# Side-chain swaps in an antibody Fv against a DUF721 domain-containing protein

A proline, set just after a glycine in a short loop, sat in the middle of the site on this DUF721 domain-containing protein, with helical surfaces around it. The binder was an antibody Fv. Nothing was measured in a lab: the structures were predicted, and each effect was judged from the computed interface.

Target sequence: MTSALDGVLARVEPKTPLARLQRVWPGVVGPVLTPHATPTAMSGDGVVTVTCDAAVWAQEMDLLAYELIDRLNAELGPGTVRELRCRATDSAAWARQRRPRRKTERK

Starting Fv: VH: QVQLQETGGGLVQPGASMKLSCKASGFTLSNDFIYWVRQRPGQGLEWVAWIIGDGSYTDYNDKVKGRATITRDTSSNTAYLQMSSLTSEDTAVYYCARFEDSSSYWGQGTTVTVSS VL: DIVLTQTPLTLPVSPGQRATISCRASQSINLVGLKLLQWYQQKPGQPPKLLVYWASNLQSGVPARFSGSGSGTDFTLTIHPVEPEDFATYFCQQIKGWPLTFGGGTKLEIK

Here is the predicted structure of the unmutated complex.
């Protein structure tokens, strides 16, 4: 980036580290993993939580973790991502936890 | 059940523009990828453009880059392909498609014919 | 872009015989334990229909006479025995990288 471009970007509210990661994520993980694995949190020391829609995808992410970290850091800068912590979401339990209580209960 | 339906094809003059629609049902576009794939008469399948369903990422085949725009409207669950400066090379059946690991979904296609 | 080269372009066979269709990728399309090649059948006037996913897995409803194999850059679709309804055009597709790309097709014709 040129110095002029860096100056323009500095005047905009900075994107969070997670948002920067999410922007590059589809290009890094590719068409197979993108629909099944989502970075949902990122700690200040570079630990990324990756939420997957099934246990098999969390296992695939674990197998690929070192390669993906290298590719993410090539996009984001050295040492940006230190660890991917991959977990599956139980879709049935997730759906039940997400159901709002009915408003008729307030009266 | 996932279904895709293309509309907007027809006969157009060289140099004109077109806008194709892909209506999705059985899934929400905001969560999925949509591709436009075309097939020229007697030829193979060629990707044209794709959009991630939330609109955050798009890409185009070099043959259409600069004159094509892929968009989506979440309220109508519809994806669009606009192309300008059409030539006879753009004559094809245009499919919208969704590609999953163990499944693929295609519309029936809409034919665009570019002729003078 | 990952280029897929199919051979042959046209494959004449008689019903009852074996048909073998090749797809070669310009780079490996393996992703740790996954072989990211799909096979499609297309009949005139119809969209393509998925037959085989991840190189060797038959889609639901596809007869066992179809089989896929291969790894890395070299993949094969085999039909044995060929039935009259199998005369169609077959395409490979890679799903490892953006953009997803297709082979040029193989037309299976009655001999």
């Amino acid at each position: 980036m040129t110095s002029a471009l860096d100056g323009v970007l500095a005047r905009v509210e900075p994107k969070t580290p997670l948002a920067r990661l999410q922007r590059v994520w589809p290009g890094v993980v590719g068409p197979v993993l993108t629909p099944h694995a989502t970075p949902t949190a990122m700690s200040g020391d570079g630990v990324v939580t990756v939420t997957c829609d099934a246990a098999v995808w969390a296992q695939e992410m674990d197998l690929l973790a070192y390669e993906l970290i290298d590719r993410l850091n090539a996009e984001l800068g050295p040492g940006t991502v230190r660890e991917l912590r991959c977990r599956a979401t139980d879709s049935a339990a997730w759906a039940r936890q997400r159901r709002p209580r009915r408003k008729t209960e307030r009266k | 059940q996932v279904q895709l339906q293309e509309t907007g094809g027809g006969l157009v003059q060289p140099g004109a523009s077109m806008k194709l629609s892909c209506k999705a049902s059985g899934f929400t576009l905001s969560n999925d990828f949509i591709y436009w794939v075309r097939q020229r008469p007697g030829q193979g399948l060629e990707w044209v453009a794709w959009i991630i369903g939330d609109g955050s990422y798009t890409d185009y085949n070099d043959k259409v880059k600069g004159r094509a725009t892929i968009t989506r409207d979440t309220s109508s669950n519809t994806a669009y392909l606009q192309m300008s400066s059409l030539t006879s090379e753009d004559t094809a059946v245009y499919y919208c498609a969704r590609f999953e690991d163990s499944s693929s979904y295609w519309g029936q296609g809409t034919t665009v014919t570019v002729s003078s | 872009d990952i280029v897929l080269t199919q051979t042959p372009l046209t494959l004449p066979v008689s019903p009852g015989q074996r048909a073998t269709i090749s797809c070669r990728a310009s780079q490996s399309i393996n992703l740790v334990g996954l072989k990211l090649l799909q096979w499609y059948q297309q009949k005139p006037g119809q969209p393509p229909k998925l037959l085989v996913y991840w190189a060797s897995n038959l889609q639901s409803g596809v007869p066992a006479r179809f089989s896929g194999s291969g790894s890395g850059t070299d993949f094969t679709l085999t039909i044995h025995p060929v039935e009259p309804e199998d005369f169609a055009t077959y395409f490979c597709q890679q799903i490892k990288g953006w953009p997803l790309t297709f082979g040029g097709g193989t037309k299976l014709e009655i001999k």

HC and LC mark the binder's heavy and light chains, each numbered sequentially rather than by an antibody scheme.

At the start, that proline, target Pro31, lay against LC Trp98 and LC Leu100, while target Val32 met LC Leu36 and LC Ile95. Other light-chain side chains covered target Trp57, Leu63 and Leu64, and the heavy chain reached target Pro26, Thr34 and His36. A script chose the swaps and made each variant from the current lead, initially the starting Fv.

## HC p.Phe33Arg + LC p.Gly97Glu

This pair ranked about level with the current lead and was not kept. In CDR-H1, HC Phe33 had rested on target Thr34. In a shifted pose, the arginine lay against target Pro35 and hydrogen-bonded to the backbone of target Pro31, perhaps making up for the lost ring. LC position 97, in CDR-L3, only grazed target Pro31 as either glycine or glutamate.

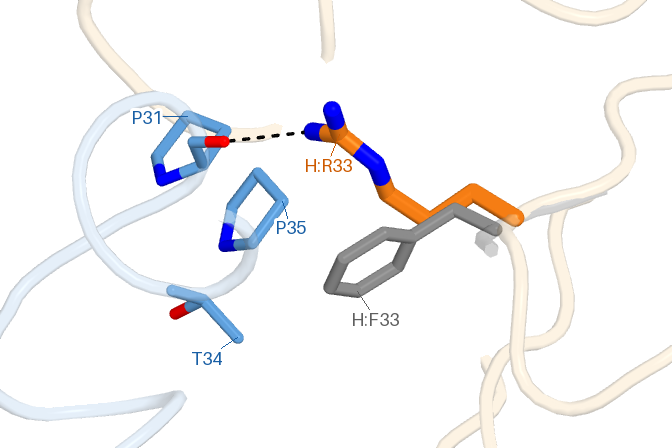
HC p.Phe33Arg, with the old side chain in gray, the new one in orange, and target Pro31, Thr34 and Pro35 in blue. Each close-up shows one of several predicted models, with close polar atoms joined by dashes; the description keeps to bonds found in a majority of the models.

## HC p.Asp101Lys + LC p.Ile95Leu

With these swaps the modelled interaction got much weaker. HC Asp101 in CDR-H3 had hydrogen-bonded to target His36, and LC Ile95 in CDR-L3 had leaned on target Val32. The variant could not be placed reliably. Reversing the charge beside the histidine was a plausible cause, though the altered branching of leucine may also have mattered.

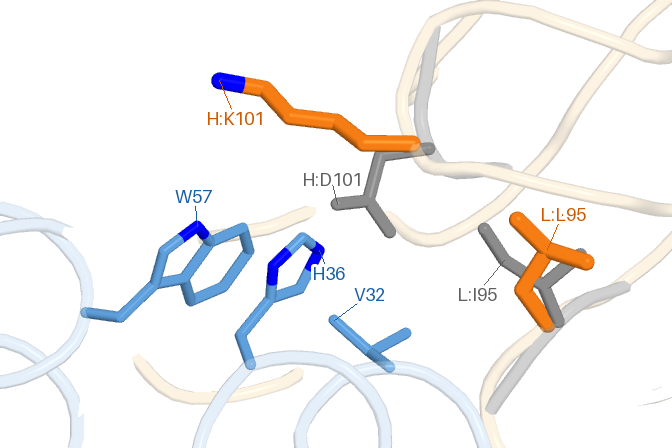
HC p.Asp101Lys + LC p.Ile95Leu beside target Val32, His36 and Trp57.

## HC p.Phe33Asp

Aspartate at HC position 33 ranked far worse. The ring that had covered target Thr34 was gone, and no dependable pose emerged. A short carboxylate probably offered too little packing surface and was costly to shield from water.

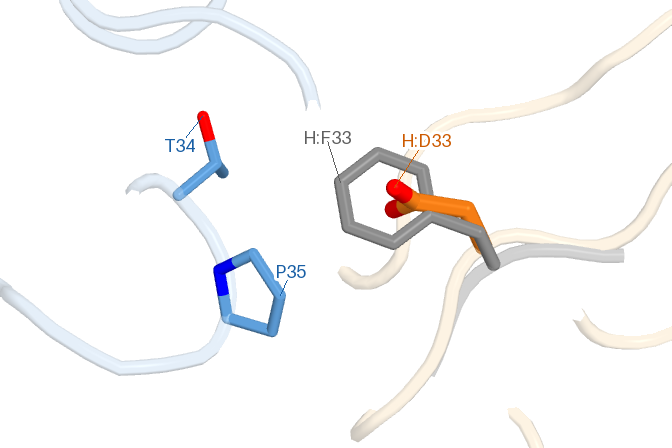
HC p.Phe33Asp with target Thr34 and Pro35.

## LC p.Leu31Phe + LC p.Lys96Arg

This variant was expected to be a weaker binder. LC Leu31 in CDR-L1 had nestled against target Leu64, whereas LC Lys96 in CDR-L3 only brushed target Gly30 and Pro31. A rigid ring may have fitted poorly where two leucines had met, but the new arrangement was uncertain and neither swap was tried alone.

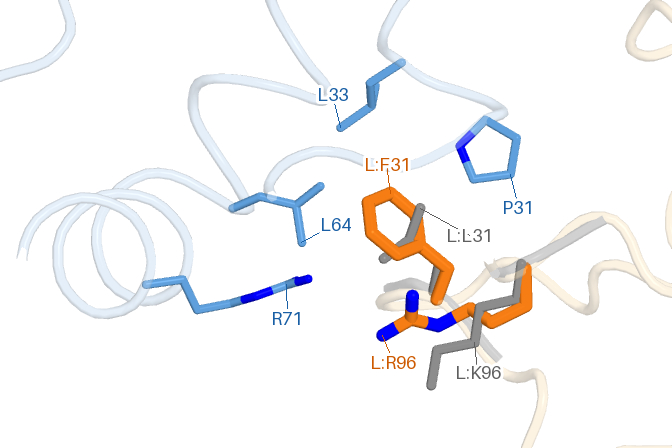
LC p.Leu31Phe + LC p.Lys96Arg near target Pro31, Leu33, Leu64 and Arg71.

## HC p.Asp101Leu + LC p.Lys96Trp

These two hydrophobic replacements ranked far worse. Leucine could not supply the hydrogen bond from HC Asp101 to target His36, and tryptophan added bulk where LC Lys96 had skimmed the target loop. No trustworthy geometry resulted. Both variants lacking the aspartate had now fallen sharply, which suggested that it mattered, although each carried a second swap.

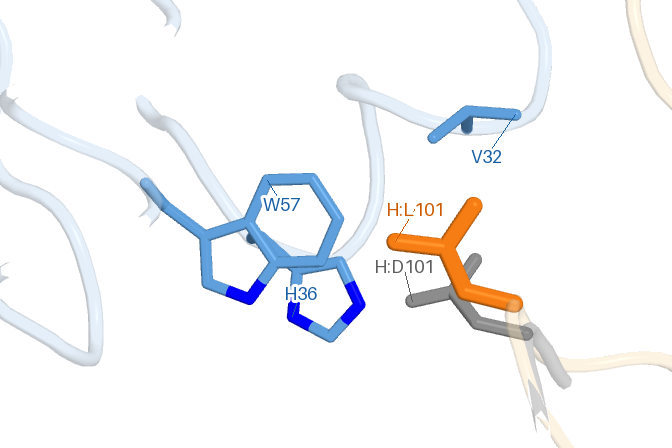
HC p.Asp101Leu with target Val32, His36 and Trp57.

## LC p.Trp98His

Histidine at this CDR-L3 position weakened the modelled interaction. LC Trp98 had spread over target Gly30 and Pro31 while hydrogen-bonding to the backbone of target Pro26. Glycine leaves the main chain accessible to a broad, flat ring. Histidine can also donate a hydrogen bond, but presumably lacked the reach to do both jobs, and its placement was unresolved.

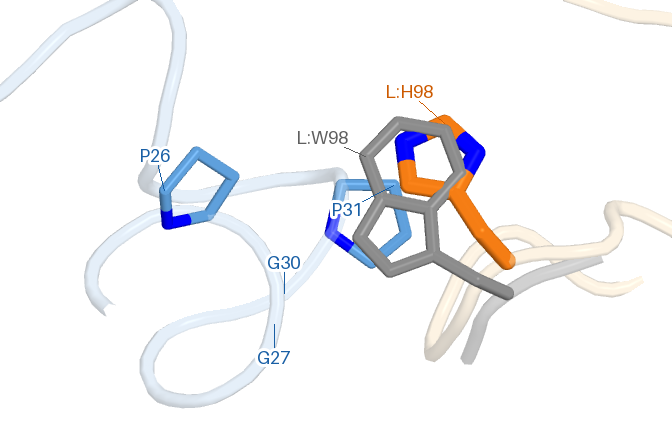
LC p.Trp98His against target Pro26, Gly27, Gly30 and Pro31.

## HC p.Asp32Tyr

A tyrosine at this CDR-H1 position ranked worse. HC Asp32 had made no lasting contact with the target, and the variant's pose was uncertain, so the contacts did not explain the loss.

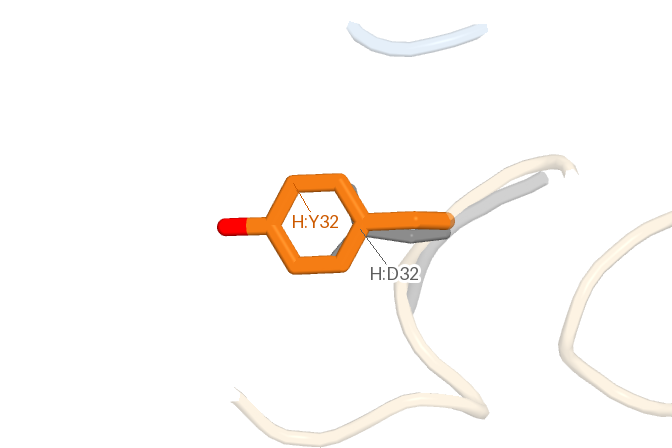
HC p.Asp32Tyr, with no target residue near enough to draw.

## LC p.Leu34Ile + LC p.Trp54Phe

Together these swaps were expected to give a much weaker binder. LC Leu34 in CDR-L1 had only just reached target Val32, while LC Trp54 in CDR-L2 lay against target Trp57. Shrinking that aromatic contact could have been costly, as could branching close to the CDR-L1 backbone. No reliable structure was available to distinguish them.

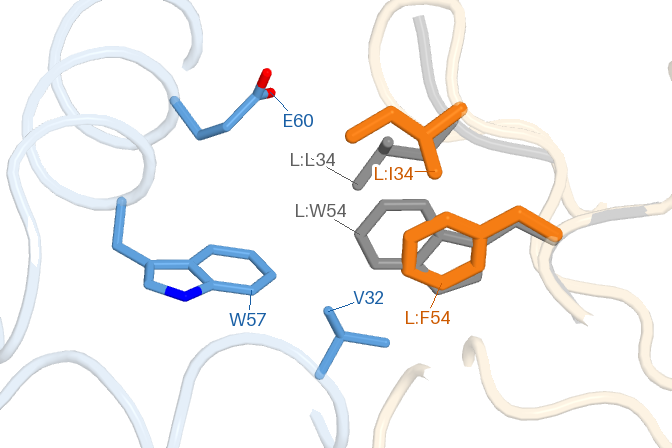
LC p.Leu34Ile + LC p.Trp54Phe beside target Val32, Trp57 and Glu60.

## LC p.Leu34Ile + LC p.Trp98Ile

The double isoleucine variant ranked far worse. At LC position 98, isoleucine had neither a flat face for target Gly30 and Pro31 nor a side-chain donor for the backbone of target Pro26. That seemed the likelier problem, but the complex was poorly defined, and LC p.Leu34Ile, near target Val32, had also been part of the preceding loss.

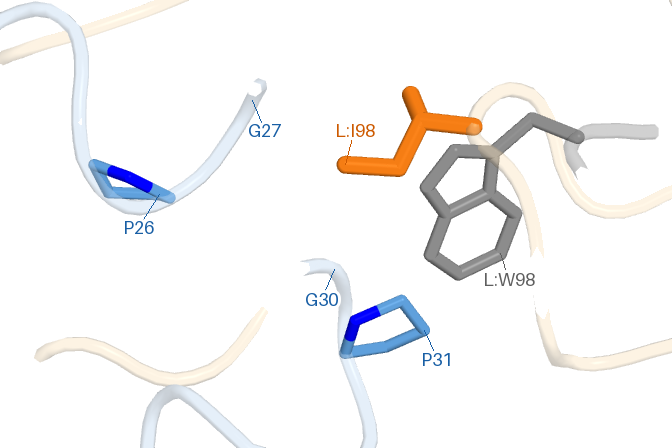
LC p.Trp98Ile with target Pro26, Gly27, Gly30 and Pro31.

## HC p.Phe33Val + LC p.Leu34Tyr

The modelled interaction became far weaker with this pair. Valine shortened the side chain that had covered target Thr34, and tyrosine enlarged one at the edge of target Val32. Lost heavy-chain packing was a reasonable guess, though without a credible pose or separate swaps it remained a guess.

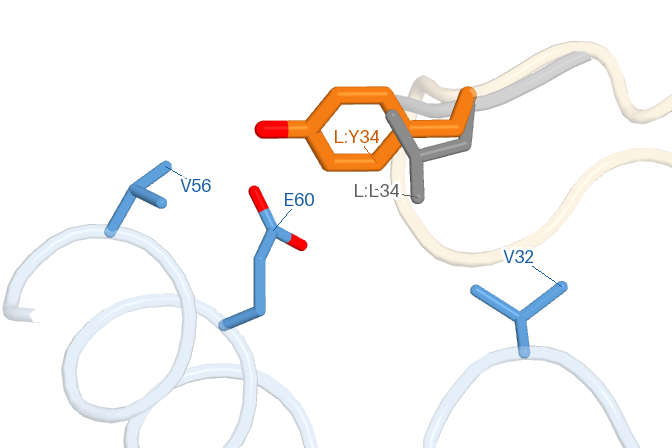
LC p.Leu34Tyr near target Val32, Val56 and Glu60.

## HC p.Ile52Val

Trimming this CDR-H2 isoleucine to valine ranked far worse. HC Ile52 had pressed on the ring of target Pro26, and with a single carbon removed, the Fv no longer settled convincingly. This nonpolar contact apparently depended on the longer side chain's reach.

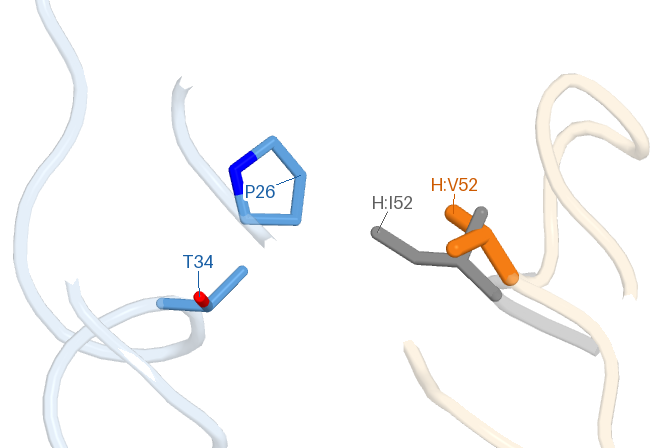
HC p.Ile52Val beside target Pro26 and Thr34.

## LC p.Leu34Ala + LC p.Trp98Lys

A much weaker binder was predicted for this combination. Alanine cut back a side chain that had scarcely met target Val32, and lysine put a flexible, charged chain where the indole had covered target Gly30 and Pro31. The new contacts could not be assigned, but the result agreed with the other replacements of LC Trp98 in suggesting a need for the large ring.

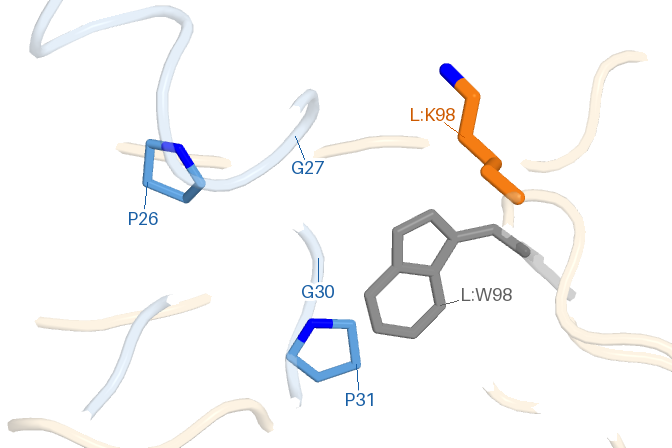
LC p.Trp98Lys against target Pro26, Gly27, Gly30 and Pro31.

## HC p.Phe33Glu + LC p.Gly97Glu

The two glutamates ranked far worse, leaving the starting Fv as the current lead. The ring on target Thr34 was again removed, and the pose was indeterminate. LC p.Gly97Glu, beside target Pro31, had been tolerated alongside HC Arg33, so the difference between those variants lay at HC position 33. Taken with the aspartate result, this suggested that an acid suited that spot poorly. Unlike arginine, a carboxylate cannot donate a hydrogen bond to a backbone carbonyl.

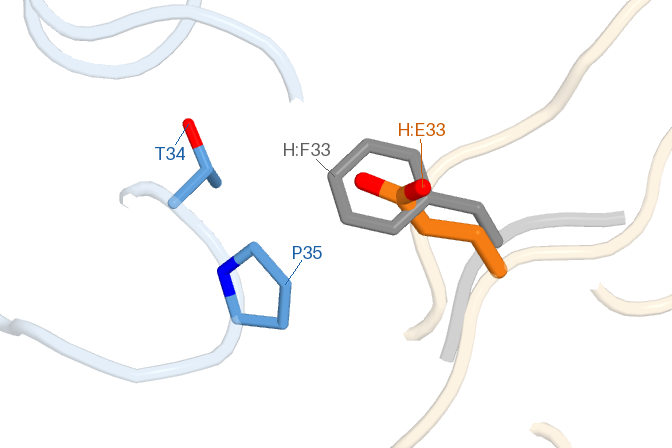
HC p.Phe33Glu with target Thr34 and Pro35.

## HC p.Ile34Met + HC p.Gly53His

These swaps strengthened the modelled interaction, and the variant became the current lead. Neither HC position 34 in CDR-H1 nor HC position 53 in CDR-H2 held a persistent target contact before or after, so direct contacts did not explain the gain. The pose moved, possibly because one or both swaps changed how the heavy-chain loops sat.

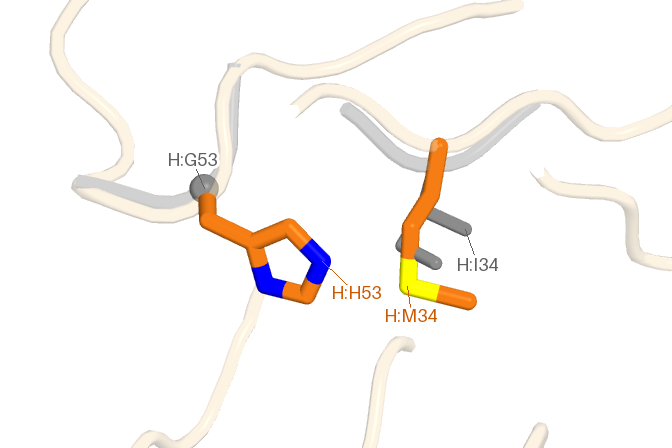
HC p.Ile34Met + HC p.Gly53His, with no target residue close enough to show.

## HC p.Asn31Leu + LC p.Trp54Ile

Against the new lead, this pair ranked far worse. HC Asn31 in CDR-H1 had grazed target Arg98, and the leucine instead settled on target Pro35. LC Ile54 lost the contact that tryptophan had made with target Trp57.

As the Fv shifted, HC Trp50 met target Gly27, LC Leu31 met target Glu60 and LC Val32 met target Val56, but the hydrogen bond from HC Asp101 to target His36 disappeared. The added packing apparently could not make up for the lost aromatic and polar contacts.

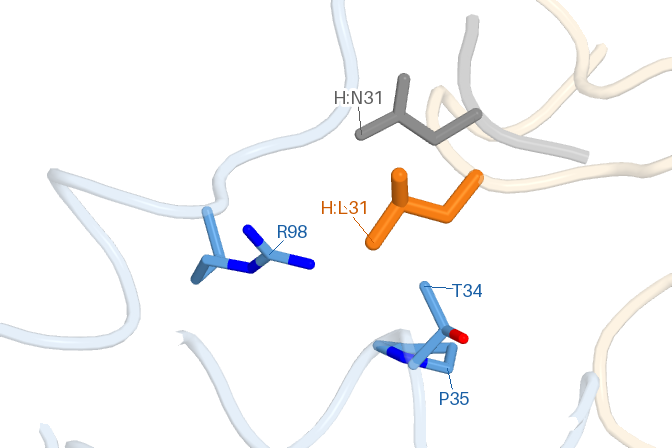
HC p.Asn31Leu near target Thr34, Pro35 and Arg98.

## LC p.Gly33Ser

Serine at this CDR-L1 position was expected to make a stronger binder and was carried forward. The glycine had no regular partner on the target, whereas in the adjusted pose LC Ser33 hydrogen-bonded to target Glu60. A small hydroxyl donor suits a carboxylate, and that bond probably contributed to the gain. Replacing glycine may also have steadied the loop.

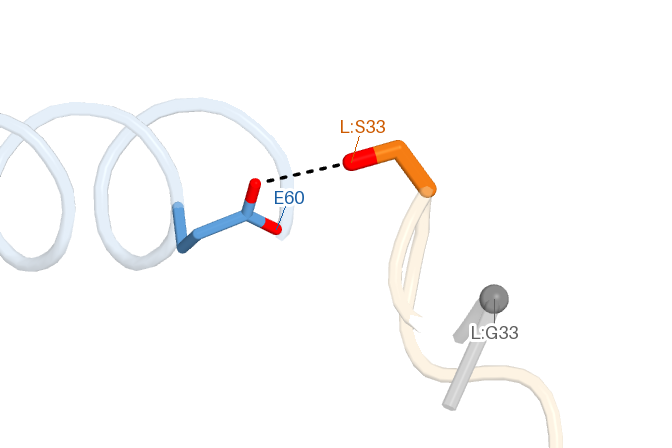
LC p.Gly33Ser beside target Glu60.

## HC p.Ile52Leu + LC p.Leu34Tyr

This variant ranked better and took over as the current lead. HC Leu52 kept the contact with target Pro26, retaining the bulk that valine had lacked. LC Leu34 had by now come to rest on target Trp57, and the tyrosine extended across both target Trp57 and Glu60.

The pose shifted so that LC Leu31 also lay against target Glu60, while the backbones of LC Val32 and LC Ser33 hydrogen-bonded to it. Packing was lost between HC Asp101 and target His36, and between LC Leu31 and target Val32. A closer fit of CDR-L1 around the glutamate plausibly explained the gain, though neither swap was isolated. The same tyrosine had earlier been part of a large loss, which may have reflected its partner, HC p.Phe33Val, or the older background.

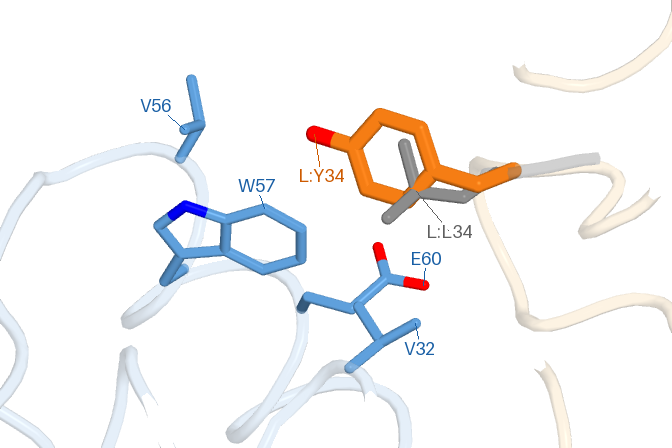
LC p.Leu34Tyr with target Val32, Val56, Trp57 and Glu60.

## HC p.Asn31Gln + LC p.Ser33Asp

The modelled interaction got much weaker with these swaps, and they were dropped. HC position 31 merely traded a glancing contact with target Arg98 for one with target Gln97. LC Asp33 lost the serine's side-chain and backbone hydrogen bonds to target Glu60.

In the altered pose, LC Leu31 left target Glu60 for target Val32, the backbone of LC Val32 released the glutamate, and HC Phe33 came off target Pro31. Repulsion between the two carboxylates was the likeliest cause, though the heavy-chain swap could not be excluded.

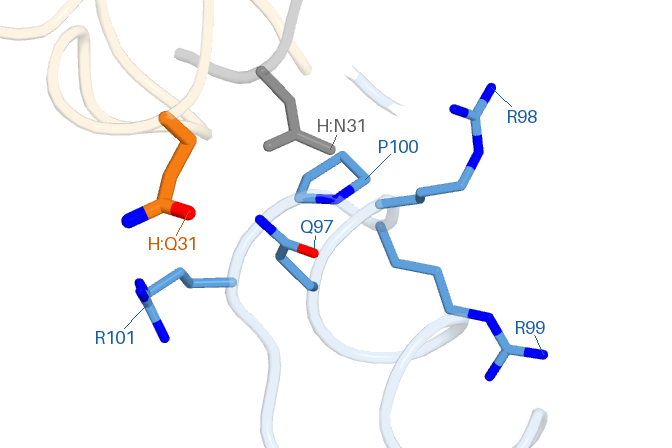
HC p.Asn31Gln near target Gln97, Arg98, Arg99, Pro100 and Arg101.

## The resulting Fv and the target's preferences

The best design carried HC p.Ile34Met + HC p.Ile52Leu + HC p.Gly53His + LC p.Gly33Ser + LC p.Leu34Tyr. It ranked far better than the start, and its interface was predicted with confidence.

Final Fv: VH: QVQLQETGGGLVQPGASMKLSCKASGFTLSNDFMYWVRQRPGQGLEWVAWILHDGSYTDYNDKVKGRATITRDTSSNTAYLQMSSLTSEDTAVYYCARFEDSSSYWGQGTTVTVSS VL: DIVLTQTPLTLPVSPGQRATISCRASQSINLVSYKLLQWYQQKPGQPPKLLVYWASNLQSGVPARFSGSGSGTDFTLTIHPVEPEDFATYFCQQIKGWPLTFGGGTKLEIK

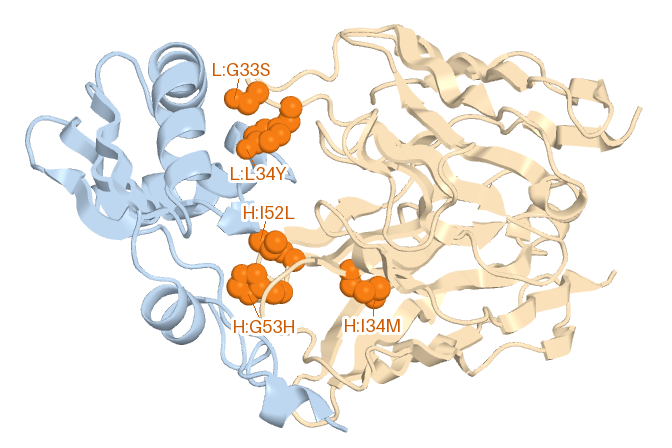
The whole final complex, with the target in pale blue, the binder in pale orange and the side chains that differ from the start as orange spheres.

Around the target's proline loop, the predictions favored broad, closely fitted nonpolar surfaces. LC Trp98 covered target Gly30 and Pro31 and bonded to the backbone of target Pro26. LC Leu100 and HC Phe33 also met target Pro31, while LC Leu36 and LC Ile95 held target Val32. Target Pro26 was best served by leucine or isoleucine at HC position 52, alongside HC Tyr57, which also bonded to the backbone of target Arg23. Elsewhere, HC Asp101 kept its hydrogen bond to target His36, and HC Thr28 rested on target Pro100.

Along the helix bearing target Trp57, the predictions favored aromatic rings at LC Trp54 and LC Tyr34 against that tryptophan, with aliphatic LC Leu31 and LC Val32 over the patch formed by target Leu63 and Leu64. Target Glu60 was best matched by a small neutral donor, LC Ser33, supported by the CDR-L1 backbone. HC Met34 and HC His53 were favored as a pair, for reasons the contacts did not reveal.

The predictions argued against acids at HC position 33, valine at HC position 52, tyrosine at HC position 32 and smaller replacements for LC Trp98. On the less direct evidence of paired swaps, they also disfavored replacing HC Asp101, shrinking LC Trp54, or putting a negative charge at LC position 33, opposite target Glu60.